The surface covered by this binder lies on the bacterial small ribosomal subunit protein uS8, where the end of a helix meets several loops and a second helix runs nearby. It mixes acidic and basic side chains with a few hydrophobic ones and with backbone groups available for hydrogen bonding.

The target sequence: MAHTDPIADMLTRIRNGAQRKKTSISFPASKLKLDVVRLLKEHGFVSSYEITEQDKKHTVTISLAMDGKRPVINGLDRISKPGQRSYVAVDELKHYRKRNHLTIISTSSGVMSTFQAIQNKTGGELICTIW

The starting design, an 86-residue helical minibinder: DELLRRELKRAAREEPELGGQIFRRGSAIINDLLKERDRLSNEEMVERAEREMYEFLRREGESEESSRRAGRLIRRAFREYLRETQ

In silico complex, binder last:
Amino acid sequence: MAHTDPIADMLTRIRNGAQRKKTSISFPASKLKLDVVRLLKEHGFVSSYEITEQDKKHTVTISLAMDGKRPVINGLDRISKPGQRSYVAVDELKHYRKRNHLTIISTSSGVMSTFQAIQNKTGGELICTIW
Amino acid sequence: DELLRRELKRAAREEPELGGQIFRRGSAIINDLLKERDRLSNEEMVERAEREMYEFLRREGESEESSRRAGRLIRRAFREYLRETQ
């Protein structure tokens, strides 16, 4: 109640939808959410997404990537929260390299994977991790 | 598509440290390229899939050798899929 976390809400909807084996999930659009969805698609967790407008509100609908009848997503965790931000310097990013996981970081150069942030030599705020 | 899934799982097992990336990214690459089959030949699609997997893994910090190997695994998987679905 004291803290609103739209990213946590999105991740919860995705997690719940994956657990119920839903093929599509919708949530209100934002720049940060769209950046996360772009990375999820790029890394093969999401097969497609679209943005629709109704009554001046923008909604993102994503289609989960599937491995047979189940989504490829096994789990998602929120890292940084409004009341507990998690910033890491570039020299600390090596501790967040884990194969077969996508860890998303928001940097001054944009939203990217921690692996990409290491290559770009930039730190930032750890947003979430997906596996 | 069960045949594509089978070929990609085979590829993922051959490189276990990158298996998740090979399956997830490889599936995405191949499915997107199949949407362009009216514009691209089979060989053009296969070459592009190999290059895209290689470039993806390089951007994600993987070694030249591992990235080339994953690319070749995707090339083989896609070729087998196309051969069996003609």

Every structure and outcome here was computed, and nothing about binding was measured.

At the start, Arg5 and Lys9 in the binder's first helix formed salt bridges with target Asp67. Its second helix ran from target Asn100 past Phe45 and Val72 to Lys41, while its third met target Glu42 and His43. From the binder's loops, Glu17 and Glu62 paired with target Arg99. Each step applied mutations to the running best, initially this design.

## Step 1: Gln21Met

With Gln21Met, the design ranked about the same as the start. Gln21, in the binder's second helix, hydrogen-bonded to target Asn100 through its own backbone, so methionine could keep that bond. New hydrogen bonds appeared from binder Glu17 to target Asn100 and from binder Arg24 to the backbone of target His43, without a clear benefit. Glutamine stayed.

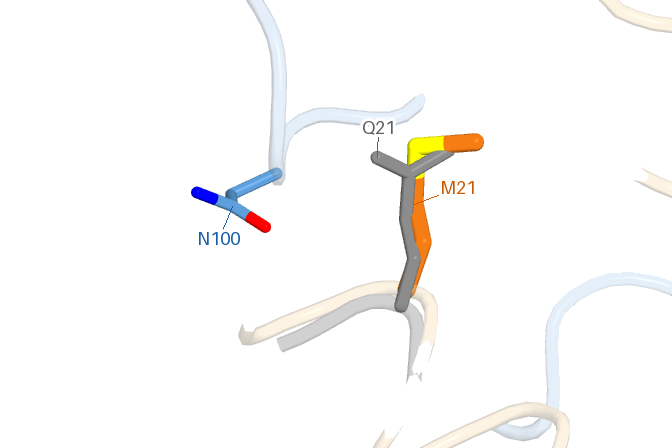
Gln21Met beside target Asn100, with the old side chain in gray, the new one in orange and the target in blue. Throughout, dashed lines are the polar contacts of just the one model drawn; only those that persist from model to model count as bonds in the text.

## Step 2: Gln21Tyr

Gln21Tyr made the design more likely to bind, by the model, and it became the running best. Tyrosine preserved the existing backbone bond, rested against target Arg99 and Asn100, and added a hydrogen bond to the backbone of Asn100. Its broad ring and polar tip plausibly suited this loop, providing packing that neither glutamine nor methionine had found.

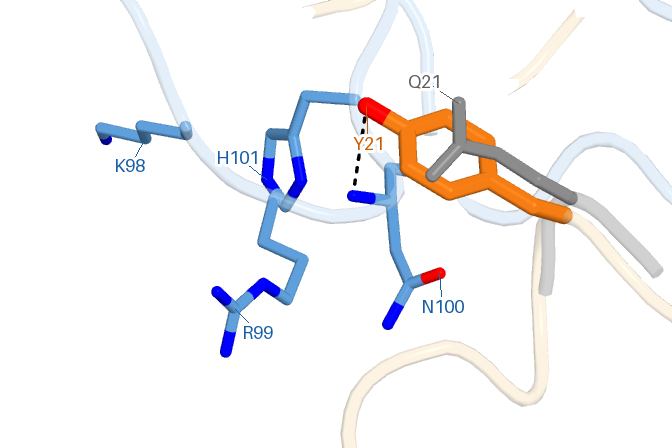
Gln21Tyr with the target loop from Lys98 to His101.

## Step 3: Arg58Lys

Arg58Lys left the ranking essentially unchanged and was not kept. Arg58, in the binder's third helix, had no consistent partner on the target, and lysine only grazed target Phe115 and Gln119. Exchanging positive side chains at the fringe of the interface apparently mattered little.

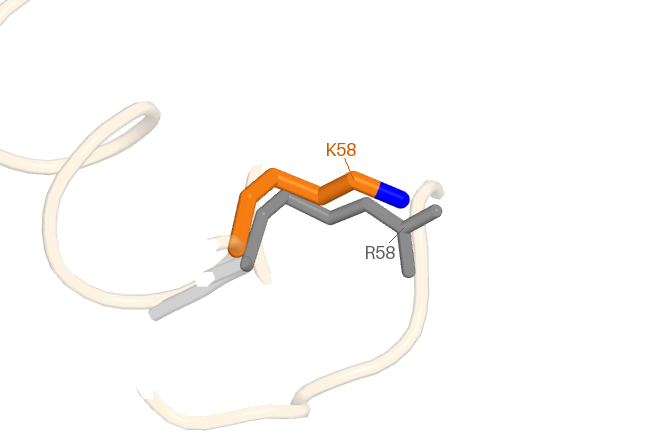
Arg58Lys, with no target residue near enough to be drawn.

## Step 4: Phe56Ala/Gly61Phe

The pair Phe56Ala/Gly61Phe ranked far worse than the running best. Binder Phe56 had leaned on target His43, while Gly61, in a binder loop, had brushed target Arg97 and Phe115. The variant could not be placed reliably on the target. Removing the ring at 56 may have cost packing, or a bulky replacement for glycine may have strained the loop, but the effects could not be separated.

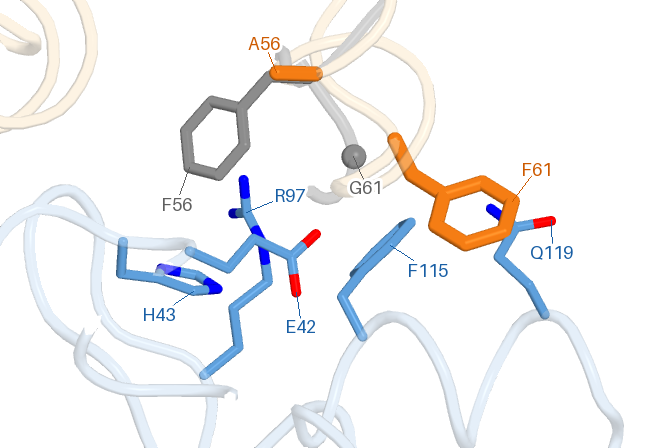
Phe56Ala/Gly61Phe laid onto the earlier design's pose, with target Glu42, His43, Arg97, Phe115 and Gln119.

## Step 5: Arg58His/Glu62Asp

Arg58His/Glu62Asp was expected to give a much weaker binder. The binder's Glu62 had formed salt bridges with both Arg97 and Arg99 of the target, whereas the shorter aspartate reached only Arg99. Binder His58 made glancing contact with target Gln119. Lost reach is a plausible cause, though histidine could share the blame, and new hydrogen bonds to target His101 and Gln119 did not compensate.

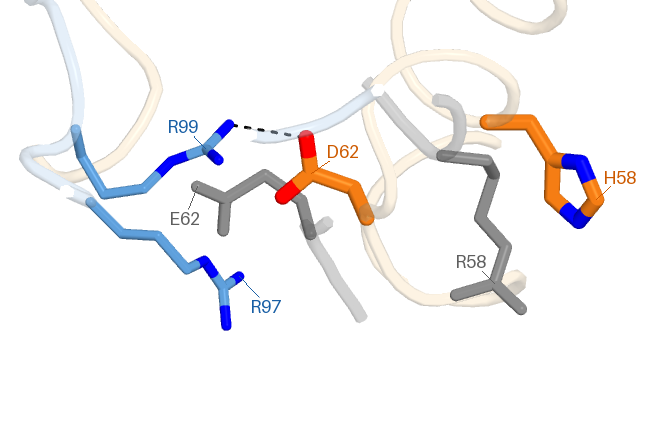
Arg58His/Glu62Asp with target Arg97 and Arg99.

## Step 6: Arg24Gln

By the model, Arg24Gln made binding far less likely. From the binder's second helix, Arg24 had lain across target Gly44, Phe45 and Val72 and hydrogen-bonded to the backbone of Asn100. With glutamine, no dependable binding arrangement emerged. Arginine offers a long hydrocarbon stem for packing and a tip that donates hydrogen bonds, and glutamine was probably too short to do both jobs.

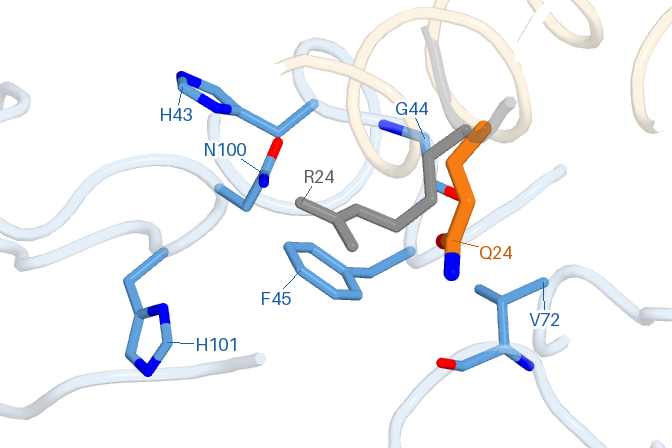
Arg24Gln laid onto the earlier design's pose, among target residues including Gly44, Phe45, Val72 and Asn100.

## Step 7: Lys9Leu

Lys9Leu ranked worse and was dropped. Binder Lys9 had paired with target Asp67, while the uncharged leucine found no lasting contact. This suggests that the salt bridge contributed, even with binder Arg5 available to the same aspartate.

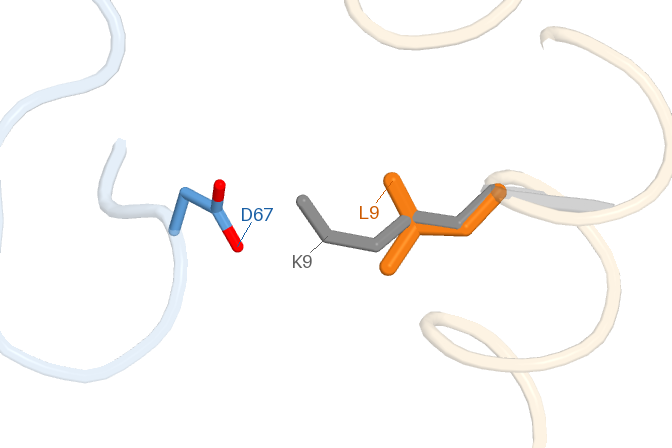
Lys9Leu near target Asp67.

## Step 8: Arg25Gln

After Arg25Gln, the modelled likelihood of binding was about the same. Like arginine, glutamine hydrogen-bonded from the binder's second helix to the backbone of target Glu42, and it also settled against target His43. Elsewhere, binder Arg24 gained a bond to the His43 backbone and binder Arg59 lost its salt bridge with Glu42. A neutral hydrogen-bond donor seemed adequate at 25, but arginine stayed.

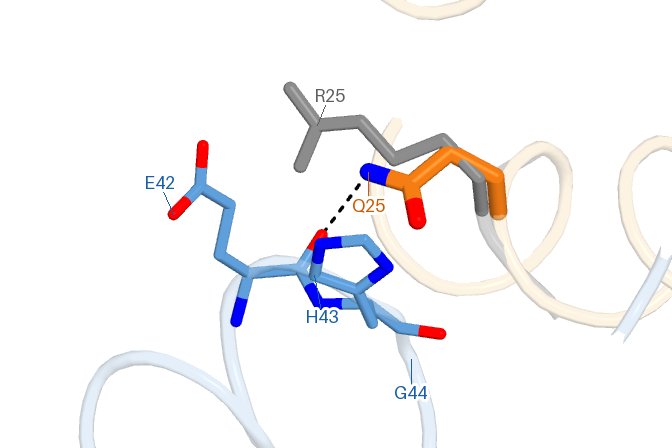
Arg25Gln beside target Glu42, His43 and Gly44.

## Step 9: Arg58Glu

Arg58Glu ranked level with the running best and was not adopted. Where arginine had made no regular contact, glutamate merely skimmed target Phe115 and Gln119, as lysine had. Tolerance of a full charge reversal suggests that this binder side chain had little to do with recognition.

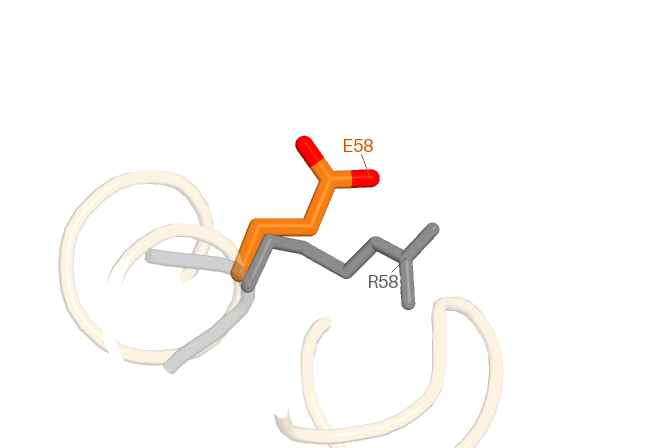
Arg58Glu, with no target residue close enough to appear.

## Step 10: Glu17Arg/Leu18Arg

A far weaker binder was predicted for Glu17Arg/Leu18Arg. In the loop after the binder's first helix, Glu17 had made a salt bridge with target Arg99 and a backbone hydrogen bond to target Asn100, and Leu18 had lightly touched both. The variant's position on the target was uncertain. Placing arginines beside Arg99 may have caused repulsion, though losing leucine could also have unsettled the loop.

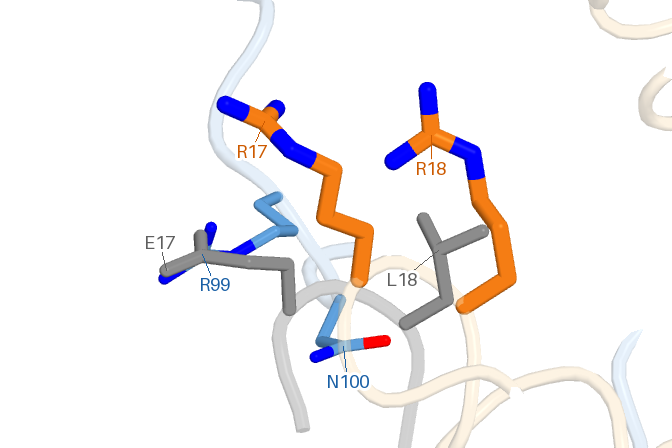
Glu17Arg/Leu18Arg with target Arg99 and Asn100.

## Step 11: Glu17Leu/Phe56Thr

Glu17Leu/Phe56Thr ranked far below the running best. It removed both the charge that paired with target Arg99 and the ring that met target His43, and no trustworthy complex was predicted. The echo of step 4 hints that binder Phe56 mattered, but on both occasions another mutation accompanied its loss.

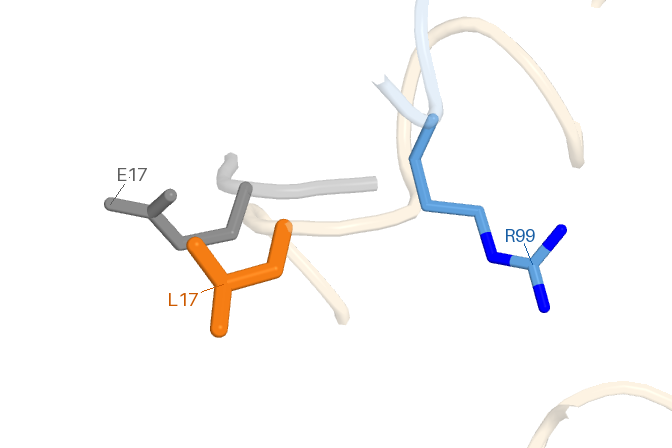
Glu17Leu near target Arg99.

## Step 12: Leu18Gln/Arg59Gln

With Leu18Gln/Arg59Gln, the model judged the design much less likely to bind. Arg59, in the binder's third helix, had formed a salt bridge with target Glu42, and glutamine only brushed target Phe115 and Gln119. At binder position 18, faint contact with target Arg99 and Asn100 narrowed to Asn100. The missing charge pair is the more visible explanation, although neither mutation was tested alone.

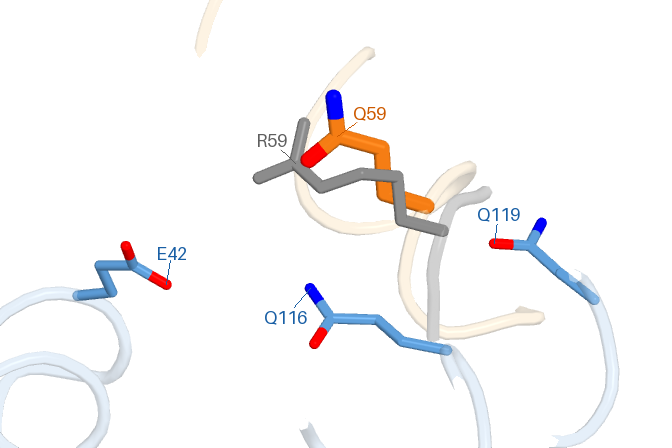
Arg59Gln with target Glu42, Gln116 and Gln119.

## Step 13: Tyr21Arg

Tyr21Arg was expected to bind about as well as the running best, so tyrosine remained. Arginine gave up tyrosine's contacts with the target loop and brought its charge close to target Arg99, while binder Arg24 lost its bond to target Asn100. However, it packed against target Phe115, and binder Arg25 against target Glu42. That new packing may have offset the losses.

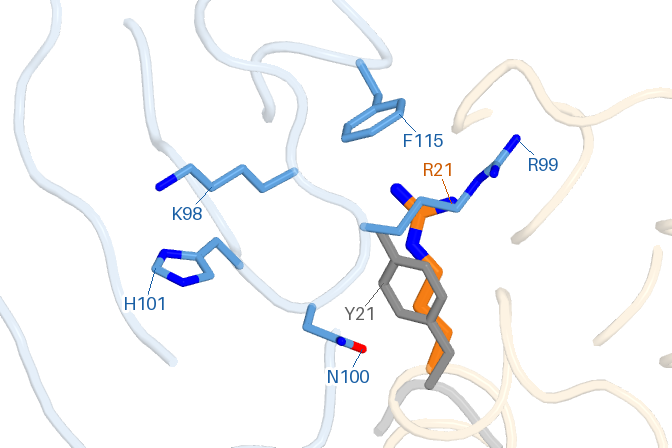
Tyr21Arg with target Phe115 and the loop from Lys98 to His101.

## Step 14: Tyr21Leu/Phe56Tyr

The prediction for Tyr21Leu/Phe56Tyr was a weaker binder. Leucine scarcely reached target Arg99 and Asn100, and the hydrogen bonds to Asn100 from binder positions 20, 21 and 24 disappeared. Binder Tyr56 still lay against target His43 and now hydrogen-bonded to it. The contacts point toward a loosened hold on the Asn100 loop, without ruling out a cost from Tyr56.

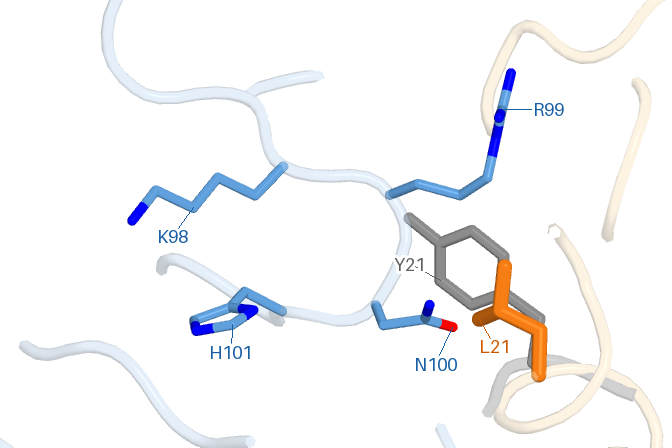
Tyr21Leu beside target Lys98, Arg99, Asn100 and His101.

## Step 15: Glu17Ser/Ala70Val

Glu17Ser/Ala70Val ranked better, and both mutations joined Tyr21 in the running best. Serine surrendered the salt bridge with target Arg99 but kept the backbone bond to target Asn100, and binder Arg25 gained packing against target Glu42. Position 70, in the binder's fourth helix, had no stable target contact before or after.

These contacts do not readily explain the gain. A small polar residue may have suited the loop, or valine may have improved packing within the binder. In this combination, at least, the negative charge at 17 was dispensable.

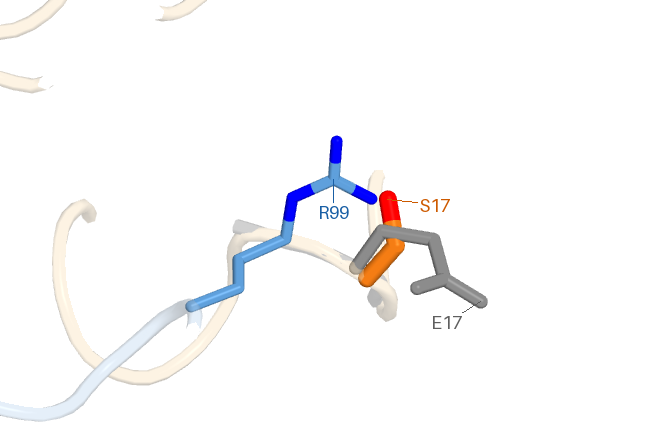
Glu17Ser near target Arg99.

## Step 16: Ser27Asn/Ser67Ala

Ser27Asn/Ser67Ala was expected to make a stronger binder and was carried forward. Neither position, in the binder's second and fourth helices respectively, engaged the target consistently in either design. Elsewhere, the backbone of binder Arg58 gained a hydrogen bond to target Gln119, and binder Glu60 came to rest on target Phe115. A small adjustment of the helices could account for this, though which mutation helped is unknown.

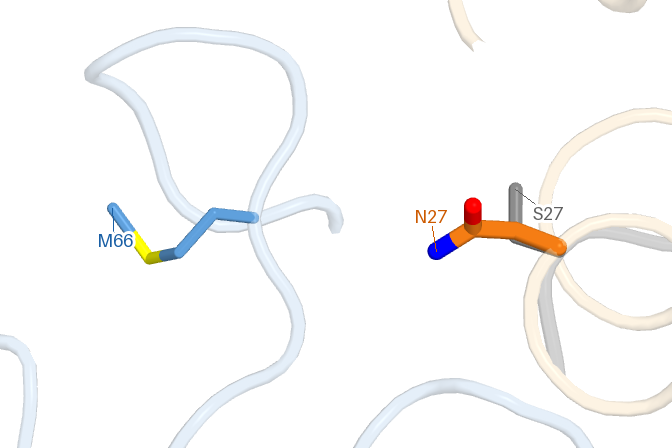
Ser27Asn near target Met66.

## Step 17: Lys9Asp/Arg59Ser

Lys9Asp/Arg59Ser left the design far less likely to bind, by the model. The salt bridges from these positions to target Asp67 and Glu42 vanished, as did the backbone bond from position 59 to target Gln119. Binder Asp9 found no regular partner, and Ser59 only grazed target Phe115 and Gln119. Together with steps 7 and 12, this suggests that those acidic target residues favored positive partners.

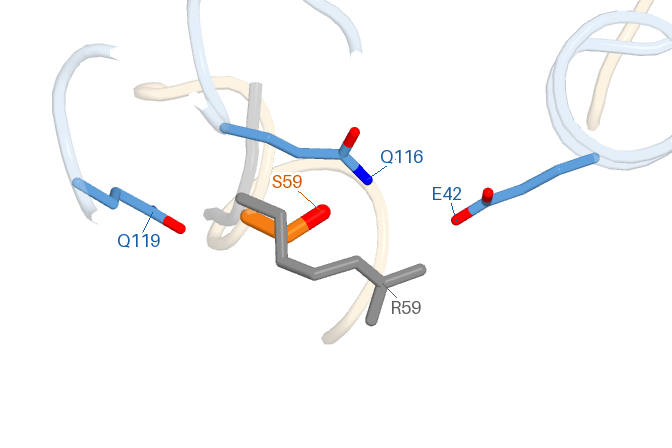
Arg59Ser with target Glu42, Gln116 and Gln119.

## What this target wants from a binder

The overall best design came from step 16. It carried Glu17Ser/Gln21Tyr/Ser27Asn/Ser67Ala/Ala70Val and ranked far better than the start, with a confidently predicted interface.

Its sequence: DELLRRELKRAAREEPSLGGYIFRRGNAIINDLLKERDRLSNEEMVERAEREMYEFLRREGESEESARRVGRLIRRAFREYLRETQ

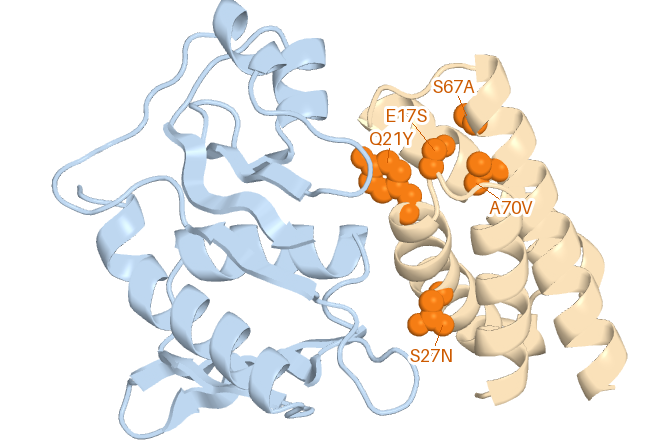
The final complex, with the target in pale blue, the binder in pale orange and the side chains that differ from the start as orange spheres.

The predictions favored a binder anchored by its second helix. Binder Arg24 had the clearest support, spanning target Gly44, Phe45 and Val72 and reaching the backbone of Asn100. Binder position 21 did best with a large side chain that found packing, either tyrosine on the target's Arg99 and Asn100 or arginine on its Phe115. In the final design, the binder backbone at 17, 20 and 21 also held Asn100.

Around this centre, the favored designs matched charges: binder Arg5 and Lys9 with target Asp67, binder Arg59 with target Glu42, binder Asp32 with target Lys41, and binder Glu62 with target Arg99. They also kept an aromatic ring at binder position 56 against target His43, with binder Glu60 alongside. Of these positions, only 9 was changed alone, while 56, 59 and 62 were changed in pairs and the rest were untested.

The predictions argued against shortening binder Arg24 or removing the charge from Lys9. More tentatively, they disfavored losing the ring at 56, neutralizing 59, shortening 62 or placing arginines at 17 and 18. They allowed glutamine at 25 and either charge at 58, and they rewarded some changes outside the steady contacts, which suggests that the residues supporting the interface deserve attention too.